The target is cell wall mannoprotein 1 from Dothideomycetes.

Target sequence: MHYSLFLLPFIAISQAIPLAPRQDSQALAPQLLEQIRSLNTAVTQLTTAVNNYDGSLFGVLPQGIAVISAEKKVDSLVSKATETAQDSSKFTAPDSKEVVQTLATQIGPIKDSLSALKTKYPAFKRTFTAPIVLKDLKTLKEHTGELIAAVKEKVTAEDAGLLDFGKGILDQAFDDAIGVYS

Starting minibinder sequence: QLLSGGLVLNYYYEATRLLLEYNKMMDDDDDDDDDDGKEKKRRRRRRLRRRIKELQKEIRRFQ

Folding the sequences together gives this model.
């Protein structure tokens, strides 16, 4: 008698409460994480394109196209990640931590791209393309800030504080590069 | 020589102008798609690619 009664409550609880609840329509953390990982590749490609820019007569068009194309891809992925964050519901605490940690992995690569641009300023100036870089730096700074703000609305309070710290690091790096190109 | 310096500056000027156009073209990829807008964009891209190839040919003659 006692054995059979304990089994019925387990079965009823299992049937009333899904064993694997669905979370796919309310929070978009997996999509955002994939977009952030794609951003890493695009930022690395931007650094490569910038390092290849040598200011030579024969290189200015193909190298300039490569830099512009890479920057636009970074900017497009930033904008897509911003839309995903805006469309998402609030993240769970584990997803919040993973999103913020994954975003933090971009700080180094983004600083590397901005450092490469600062190093290459004489080449961009010599080819009269520095104003193009300046405009696109300002745009990317603005759109990066918008991404951080959108994600901040969906994370825990602790993780929002970490985003503020990361934003401060990136804003200084953008402002340093913008200052060189101004 | 003065002529050589002028030719180099002219090619940099033309290259920068084409890069500015390319940058603008990449910004315009976000439009709301009627078929006429898509075809105008394709024609603009083809014209720009042709102009780029032509300028690259001009530059190669100095090798």
């Amino acid at each position: 008698m006692h054995y059979s009664l304990f089994l019925l409550p387990f079965i009823a609880i299992s049937q009333a409460i899904p064993l694997a609840p669905r979370q796919d329509s309310q929070a978009l953390a997996p999509q955002l994480l994939e977009q952030i990982r794609s951003l890493n590749t695009a930022v690395t490609q931007l650094t490569t394109a910038v390092n290849n820019y040598d200011g030579s007569l024969f290189g200015v068009l193909p190298q300039g196209i490569a830099v512009i194309s890479a920057e636009k891809k970074v900017d497009s992925l930033v904008s897509k990640a911003t839309e995903t964050a805006q469309d998402s519901s609030k993240f769970t605490a584990p997803d919040s931590k993973e999103v913020v940690q994954t975003l933090a992995t971009q700080i180094g690569p983004i600083k590397d791209s901005l450092s490469a641009l600062k190093t290459k300023y004489p080449a961009f100036k010599r080819t009269f393309t520095a104003p193009i870089v300046l405009k696109d730096l300002k745009t990317l700074k603005e759109h990066t800030g918008e991404l951080i703000a959108a994600v901040k609305e969906k994370v825990t309070a602790e993780d929002a504080g970490l985003l503020d710290f990361g934003k401060g690091i990136l804003d200084q790096a953008f402002d340093d590069a913008i200052g060189v190109y101004s | 020589q003065l002529l050589s310096g002028g030719l180099v500056l002219n090619y940099y000027y033309e290259a920068t102008r084409l890069l500015l156009e390319y940058n603008k073209m990449m910004d315009d990829d976000d439009d709301d798609d009627d078929d006429d807008g898509k075809e105008k964009k394709r024609r603009r891209r083809r014209r720009l690619r042709r102009r780029i190839k032509e300028l690259q040919k001009e530059i190669r003659r100095f090798q």

All structures and binding outcomes described here came from computation, not measurement.

## Candidate 1

Leu20Phe/Asp27Gln/Gln56Gly changed binder residues that had touched the target's Ile132, formed salt bridges with its Lys72 and Lys135, and rested on its Leu61, respectively. Computed binding went down. Phe20 added contact with the target's Pro131, but Gly56 lost its contact, and Gln27 traded the salt bridges for hydrogen bonds to the target's Lys135 and Asp136. A neutral amide probably suited the lysine pair less well.

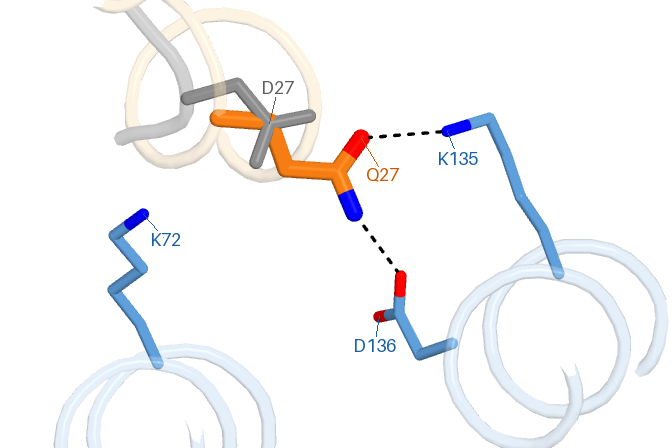
Asp27Gln beside the target's Lys72, Lys135 and Asp136, with the old side chain gray, the new one orange and target residues blue. In every panel, a dashed line is a polar contact in that particular model; the description keeps to bonds found in a majority of the models.

## Candidate 2

In Leu9Lys/Thr16Asn/Met26Lys, the leucine had grazed the target's Phe128, the threonine had hydrogen-bonded to its Thr127 backbone and touched Phe128 and Thr129, and the methionine had lain against its Lys72. Computed binding held about level, and the starting design remained the running best. Asn16 reproduced the threonine's interactions, while the new lysines made little contact, suggesting that little of value had been lost.

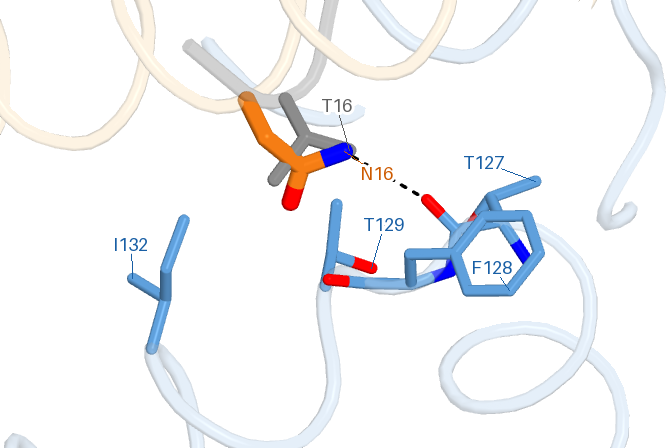
Thr16Asn near the target's Thr127, Phe128 and Thr129.

## Candidate 3

Next came Leu19Lys/Tyr22Ser/Asn23Lys/Gln63Leu. The binder's Leu19 and Tyr22 had covered a hydrophobic patch around the target's Ile65 and Ile68. Asn23 had hydrogen-bonded to the target's Lys72 and Asp136, and Gln63 had touched its Phe58. Computed binding fell sharply, and no reliable complex emerged. Burying a charge at position 19 was a plausible cause, as was placing lysine near the target's own lysines.

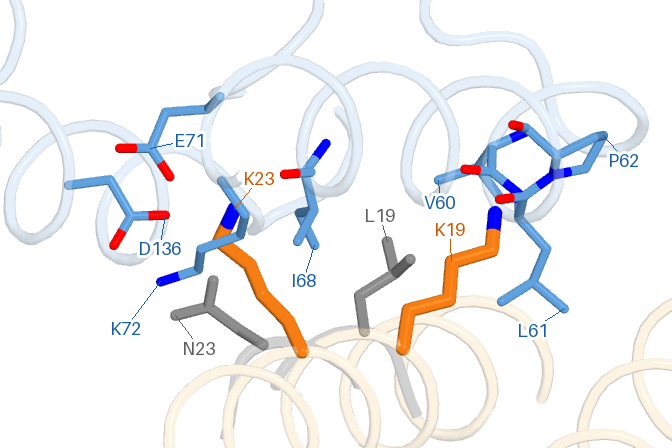
Leu19Lys and Asn23Lys laid onto the earlier pose, near the target's Leu61, Ile68 and Lys72.

## Candidate 4

Ala15Gly/Leu19Ser/Leu20Ile altered the middle of the binder's first helix. Ala15 had touched the target's Leu61, Leu19 its Leu61, Gly64, Ile65 and Ile68, and Leu20 its Ile132. Computed binding went down steeply, leaving the binder's placement uncertain. Serine was probably too small and polar to cover the patch, and glycine may have loosened the helix.

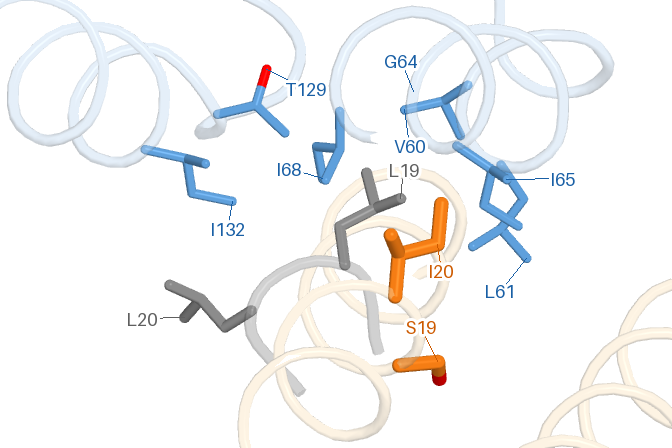
Leu19Ser and Leu20Ile laid onto the earlier pose, near the target's Leu61, Ile65, Ile68 and Ile132.

## Candidate 5

Val8Glu/Tyr12Leu/Leu20Gln/Asn23Asp ran along the same helix. Val8 had brushed the target's Leu57, while Tyr12 had lain among its Leu57, Val60, Thr127 and Phe128, hydrogen-bonding to the Leu57 backbone. Leu20 had touched the target's Ile132, and Asn23 had hydrogen-bonded to its Lys72 and Asp136.

Computed binding went up, making this the running best. Leu12 kept most of the tyrosine's packing without the hydrogen bond, and Glu8 and Gln20 rested against the target's Leu57 and Ile132. Asp23 formed salt bridges with the target's Lys72 and Lys135, which may have outweighed repulsion from its Glu71 and Asp136, though no mutation was tested alone.

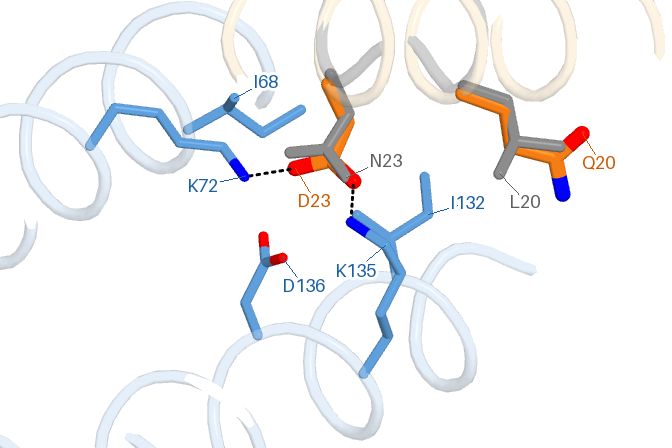
Asn23Asp and Leu20Gln near the target's Lys72, Ile132, Lys135 and Asp136.

## Candidate 6

Thr16Ser/Asp23Asn/Arg49Lys/Ile59Gly replaced the threonine bonded to the target's Thr127 backbone, the aspartate paired with its lysines, an arginine outside the interface and an isoleucine touching its Phe58. Computed binding dropped. None of the new residues held a lasting contact. Losing the charge at position 23 may have unmoored that part of the helix.

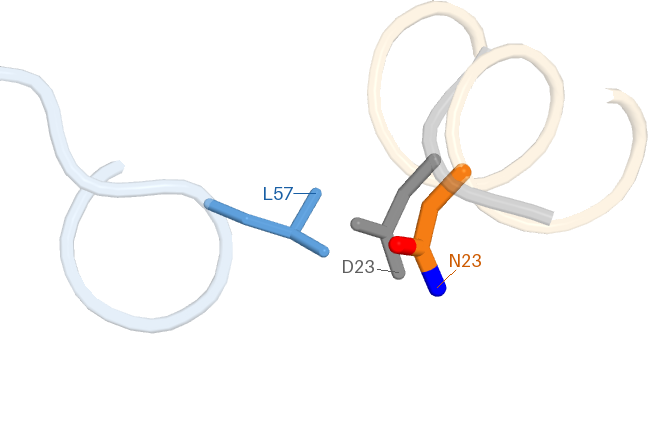
Asp23Asn with the old binder laid onto the new pose, and the target's Leu57 drawn.

## Candidate 7

Before Leu9Ala/Leu19Ala/Leu55Ser/Phe62Arg, the binder's leucines had touched the target's Phe128, its central hydrophobic patch and its Leu61, respectively; Phe62 had no regular partner. The result was a large fall in computed binding, with no dependable structure for the complex. Shortening those leucines together probably removed too much nonpolar surface.

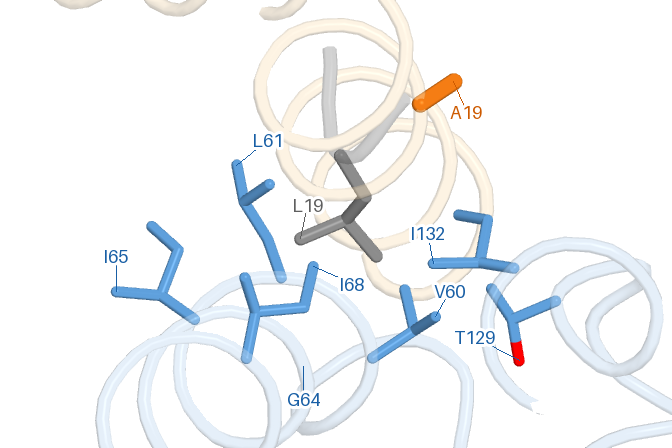
Leu19Ala laid onto the earlier pose, facing the target's Val60, Leu61, Ile65 and Ile68.

## Candidate 8

Of the residues changed by Tyr13Val/Thr16Ser/Lys53Arg, only Thr16 had engaged the target consistently, at Phe128 and the Thr127 backbone. Computed binding rose, and this became the running best. Val13 and Ser16 both touched the target's Phe128, the hydrogen bond disappeared, and Arg53 stayed clear. Smaller side chains may have fitted better around the aromatic ring.

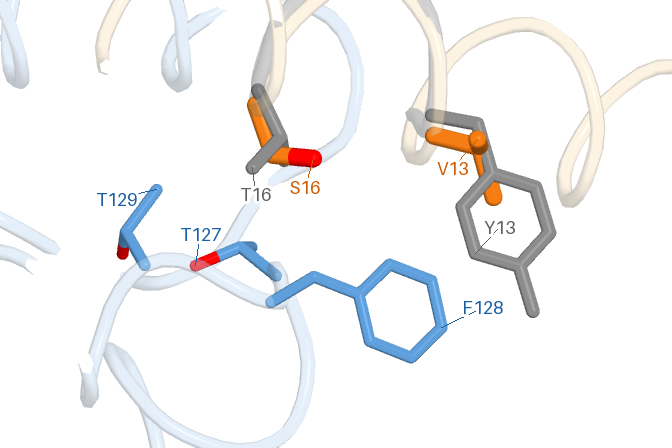
Thr16Ser and Tyr13Val beside the target's Thr127, Phe128 and Thr129.

## Candidate 9

Gln20Ala/Asp23Asn/Ile59Gly removed side chains that had met the target's Ile132, its lysine pair, and its Leu57 and Phe58, respectively. Down went computed binding, by a wide margin. Asn23 now touched the target's Leu57 and Gly59 skimmed its Pro131, far from their former partners. The binder seemed to have shifted, perhaps for want of the Asp23 salt bridges.

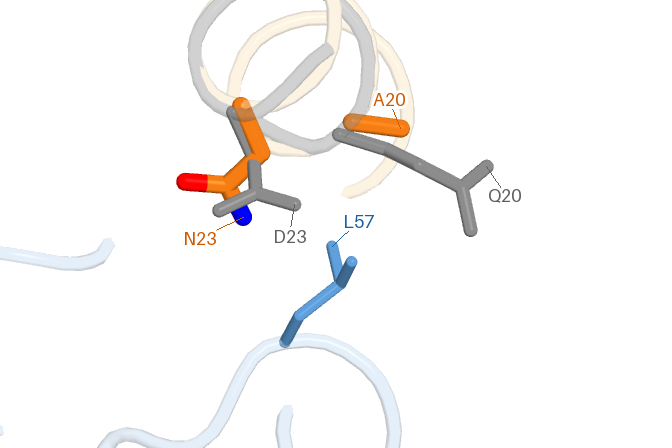
Asp23Asn and Gln20Ala with the old binder laid onto the new pose, near the target's Leu57.

## Candidate 10

Tyr11Phe/Leu12Arg/Tyr22Arg/Met26His followed. The binder's Tyr11 and Leu12 had both touched the target's Leu57 and Val60. Tyr22 had covered its Ile65 and Ile68 and hydrogen-bonded to its Ser69, while Met26 had met its Lys72. Computed binding plunged, and the complex could not be modelled with confidence. The arginines probably brought charge onto largely nonpolar surfaces.

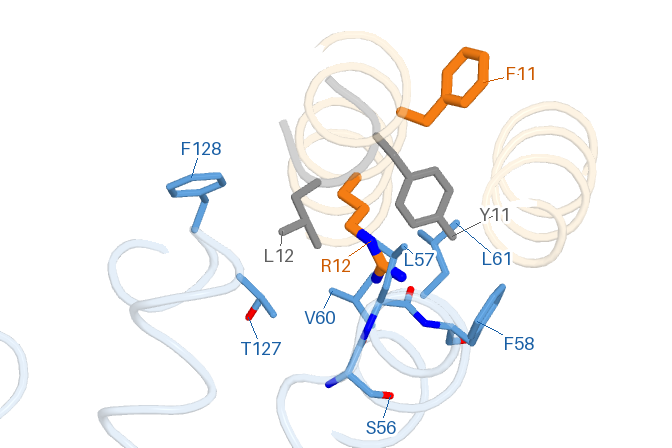
Leu12Arg and Tyr11Phe laid onto the earlier pose, near the target's Leu57, Val60 and Phe128.

## Candidate 11

With Leu12Gln/Ile59Tyr/Arg60Tyr, the outgoing leucine had sat among the target's Leu57, Val60 and Phe128, the isoleucine against its Leu57 and Phe58, and the arginine just within reach of Phe58. Computed binding declined. Tyr59 kept the isoleucine's partners and Tyr60 had none, while Gln12 lost the target's Val60. A polar amide likely suited that hydrophobic site less well.

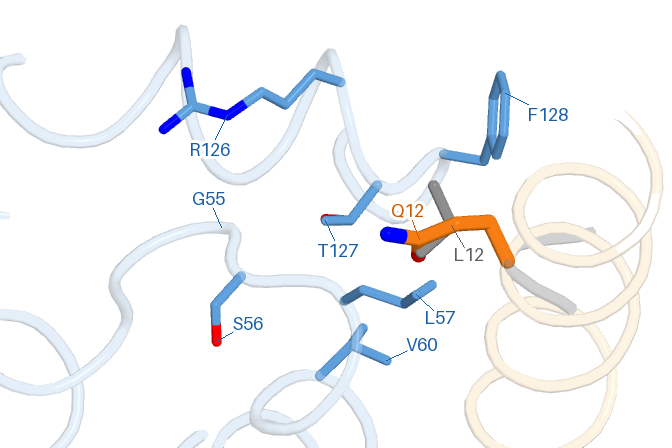
Leu12Gln among the target's Leu57, Val60, Thr127 and Phe128.

## Candidate 12

Asp27Phe/Ile59Gln/Gln63Lys exchanged an aspartate bridging the target's Lys72 and Lys135, along with two residues touching its Phe58. Computed binding went down markedly. Gln59 and Lys63 still reached that ring, but Phe27 lay against the target's Glu71 and Asp136, and the binder's Asp23 lost its salt bridge to Lys72. A bulky, uncharged ring probably disrupted the charge network.

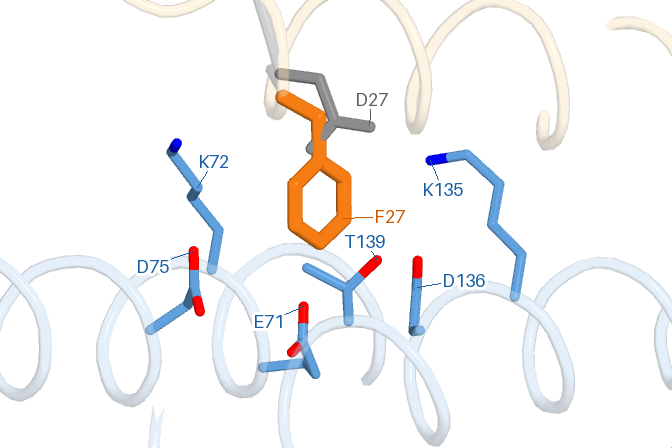
Asp27Phe among the target's Glu71, Lys72, Lys135 and Asp136.

## Candidate 13

In Leu2Phe/Leu12Tyr/Ile52Thr, Leu2 had brushed the target's Leu57, Leu12 had nestled between its Leu57 and Phe128, and Ile52 had touched its Leu61 and Ile65. Computed binding slipped below the running best, even though Tyr12 hydrogen-bonded to the target's Gly55 and Leu57 backbone. Phe2 made no lasting contact and Thr52 only faint ones, so reduced hydrophobic packing may have outweighed the new bonds.

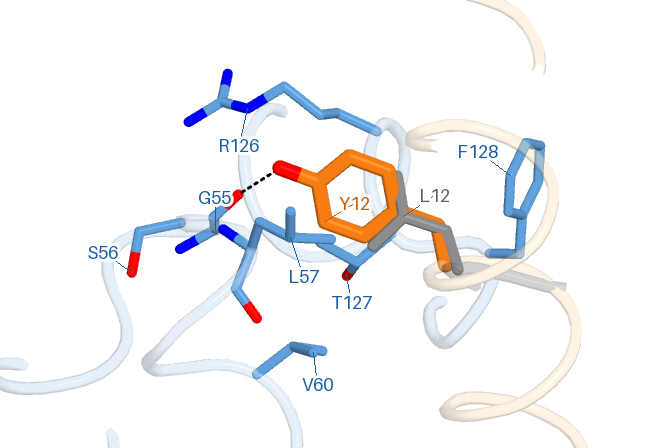
Leu12Tyr near the target's Gly55, Leu57, Val60 and Phe128.

## Candidate 14

Leu9Glu/Gln20Ala/Ile59Gly changed residues that had touched the target's Phe128, its Ile132, and its Leu57 and Phe58, respectively. Computed binding went up, giving a new running best. Glu9 and Ala20 kept their predecessors' partners, Gly59 only grazed the target's Phe58, and the binder's Phe62 gained contact with its Leu57, perhaps using the vacated space.

Candidate 9 had shared the mutations at positions 20 and 59. The contrast pointed to the value of Asp23, although Glu9 could also have contributed.

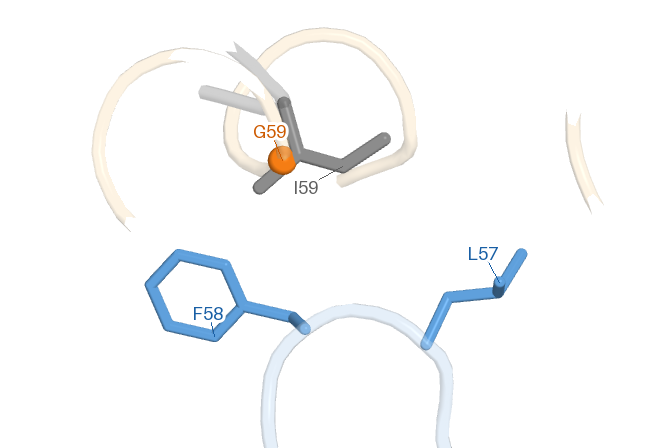
Ile59Gly beside the target's Leu57 and Phe58.

## Candidate 15

Tyr11Gln/Leu19Phe/Asp23Thr replaced the binder's tyrosine against the target's Leu57, the leucine on its central patch and the aspartate between its lysines. Computed binding dropped a long way, with no trustworthy placement. Phenylalanine may have fitted the patch poorly, and threonine could not supply the salt bridges.

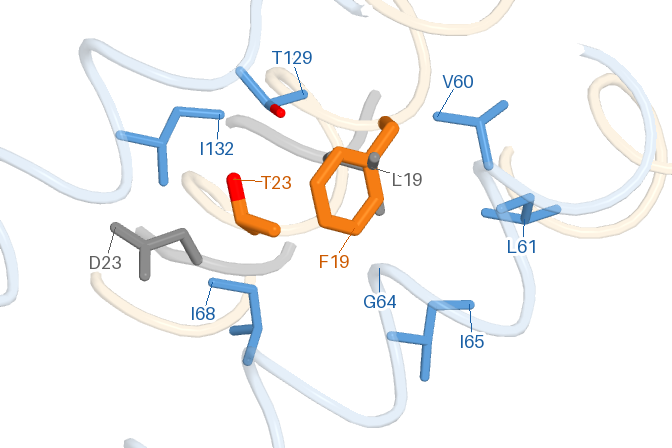
Leu19Phe and Asp23Thr laid onto the earlier pose, near the target's Leu61, Ile68 and Ile132.

## Candidate 16

Ala20Pro/Asp23Glu/Asp27Glu/Leu55Tyr involved the alanine touching the target's Ile132, both aspartates paired with its lysines, and a leucine on its Leu61. A steep decline in computed binding followed. Both glutamates kept salt bridges to the target's Lys135 but lost those to Lys72, suggesting that length mattered as well as charge. Tyr55 scarcely reached the target's Leu61, and Pro20 may have distorted the helix.

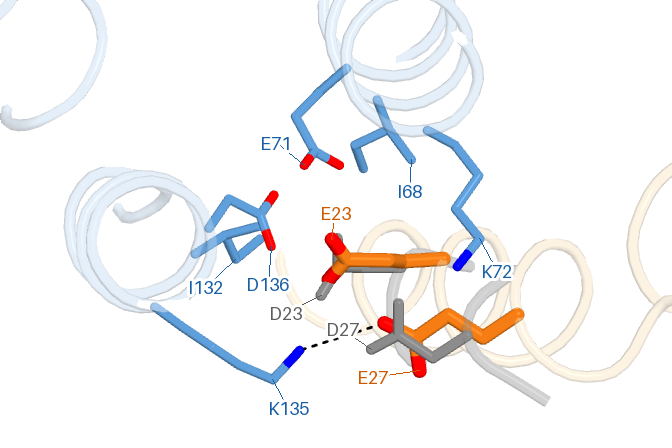
Asp23Glu and Asp27Glu near the target's Lys72, Lys135 and Asp136.

## Candidate 17

Before Tyr22Glu/Asp27Asn/Phe62Val, the tyrosine had met the target's Ile65, Ile68 and Ser69, the aspartate its lysines, and the phenylalanine its Leu57. Computed binding sank heavily, and the binder adopted a different pose. Glu22 brushed the target's Phe128, Val62 touched its Lys135, and Asn27 had no stable partner. Losing aromatic packing and salt bridges together probably undermined the original arrangement.

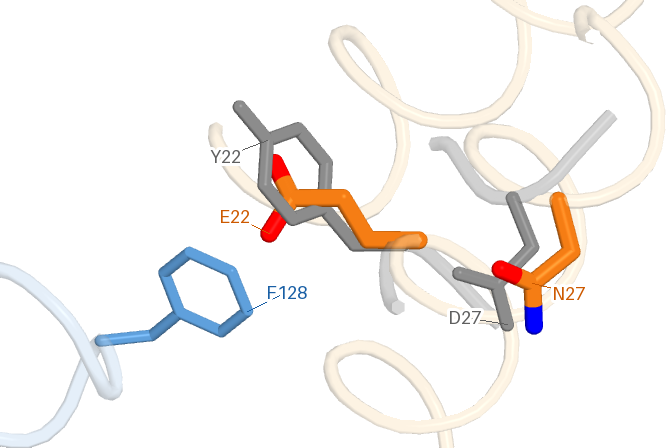
Tyr22Glu and Asp27Asn with the old binder laid onto the new pose, near the target's Phe128.

## Candidate 18

Glu9Arg/Ala15Ile/Leu19Phe/Met26Glu changed residues touching the target's Phe128, Leu61, central patch and Lys72, respectively. Computed binding went down substantially. Arg9 and Glu26 kept the same partners, and Ile15 added the target's Val60. Phe19 reached its Thr129 but left Ile65, while the binder's Leu55 came away from the target's Leu61. The extra bulk at positions 15 and 19 probably crowded the interface.

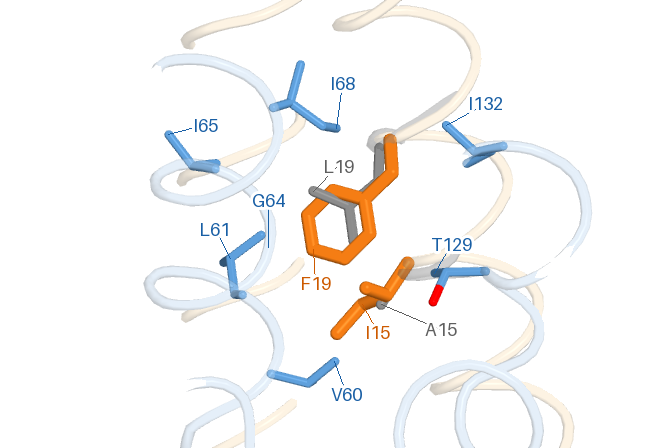
Leu19Phe and Ala15Ile against the target's Val60, Leu61, Ile65 and Ile68.

## The overall best

Candidate 14 was the overall best, combining its mutations with those of candidates 5 and 8. Its computed binding was far above the starting design's, and its interface was predicted with confidence.

Final sequence: QLLSGGLEENYLVEASRLLAEYDKMMDDDDDDDDDDGKEKKRRRRRRLRRRIRELQKEGRRFQ

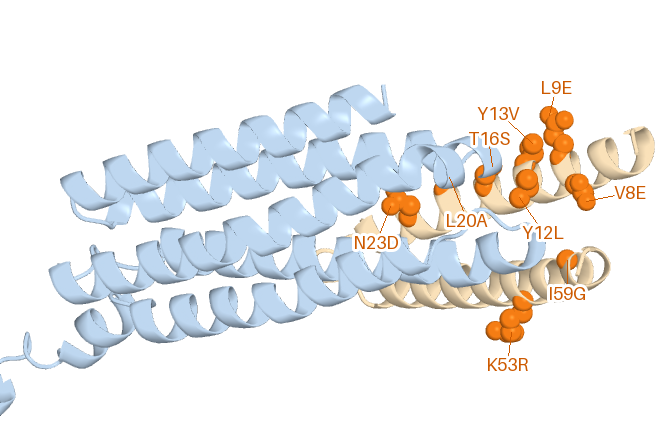
The final complex, with the target pale blue, the binder pale orange and side chains that differ from the start as orange spheres.

## What the target wants

Mutations always came in groups, so individual preferences remained inferences. The predictions favored a hydrophobic center: the binder's Leu19 on the target's Val60, Leu61, Gly64, Ile65 and Ile68, flanked by a small Ala15 and an aromatic Tyr22, with Ile52 and Leu55 supporting from the second helix. Every candidate that replaced Leu19, whether with a smaller, larger or charged residue, lost heavily.

On one side, they favored leucine at binder position 12, between the target's Leu57 and Phe128, with compact residues at 13 and 16. On the other, they favored aspartates at binder positions 23 and 27, paired with the target's Lys72 and Lys135. Binder positions 20 and 59 tolerated small residues.

The predictions argued against putting charge on the hydrophobic surfaces, crowding the center, introducing a mid-helix proline, and neutralizing or lengthening the two aspartates.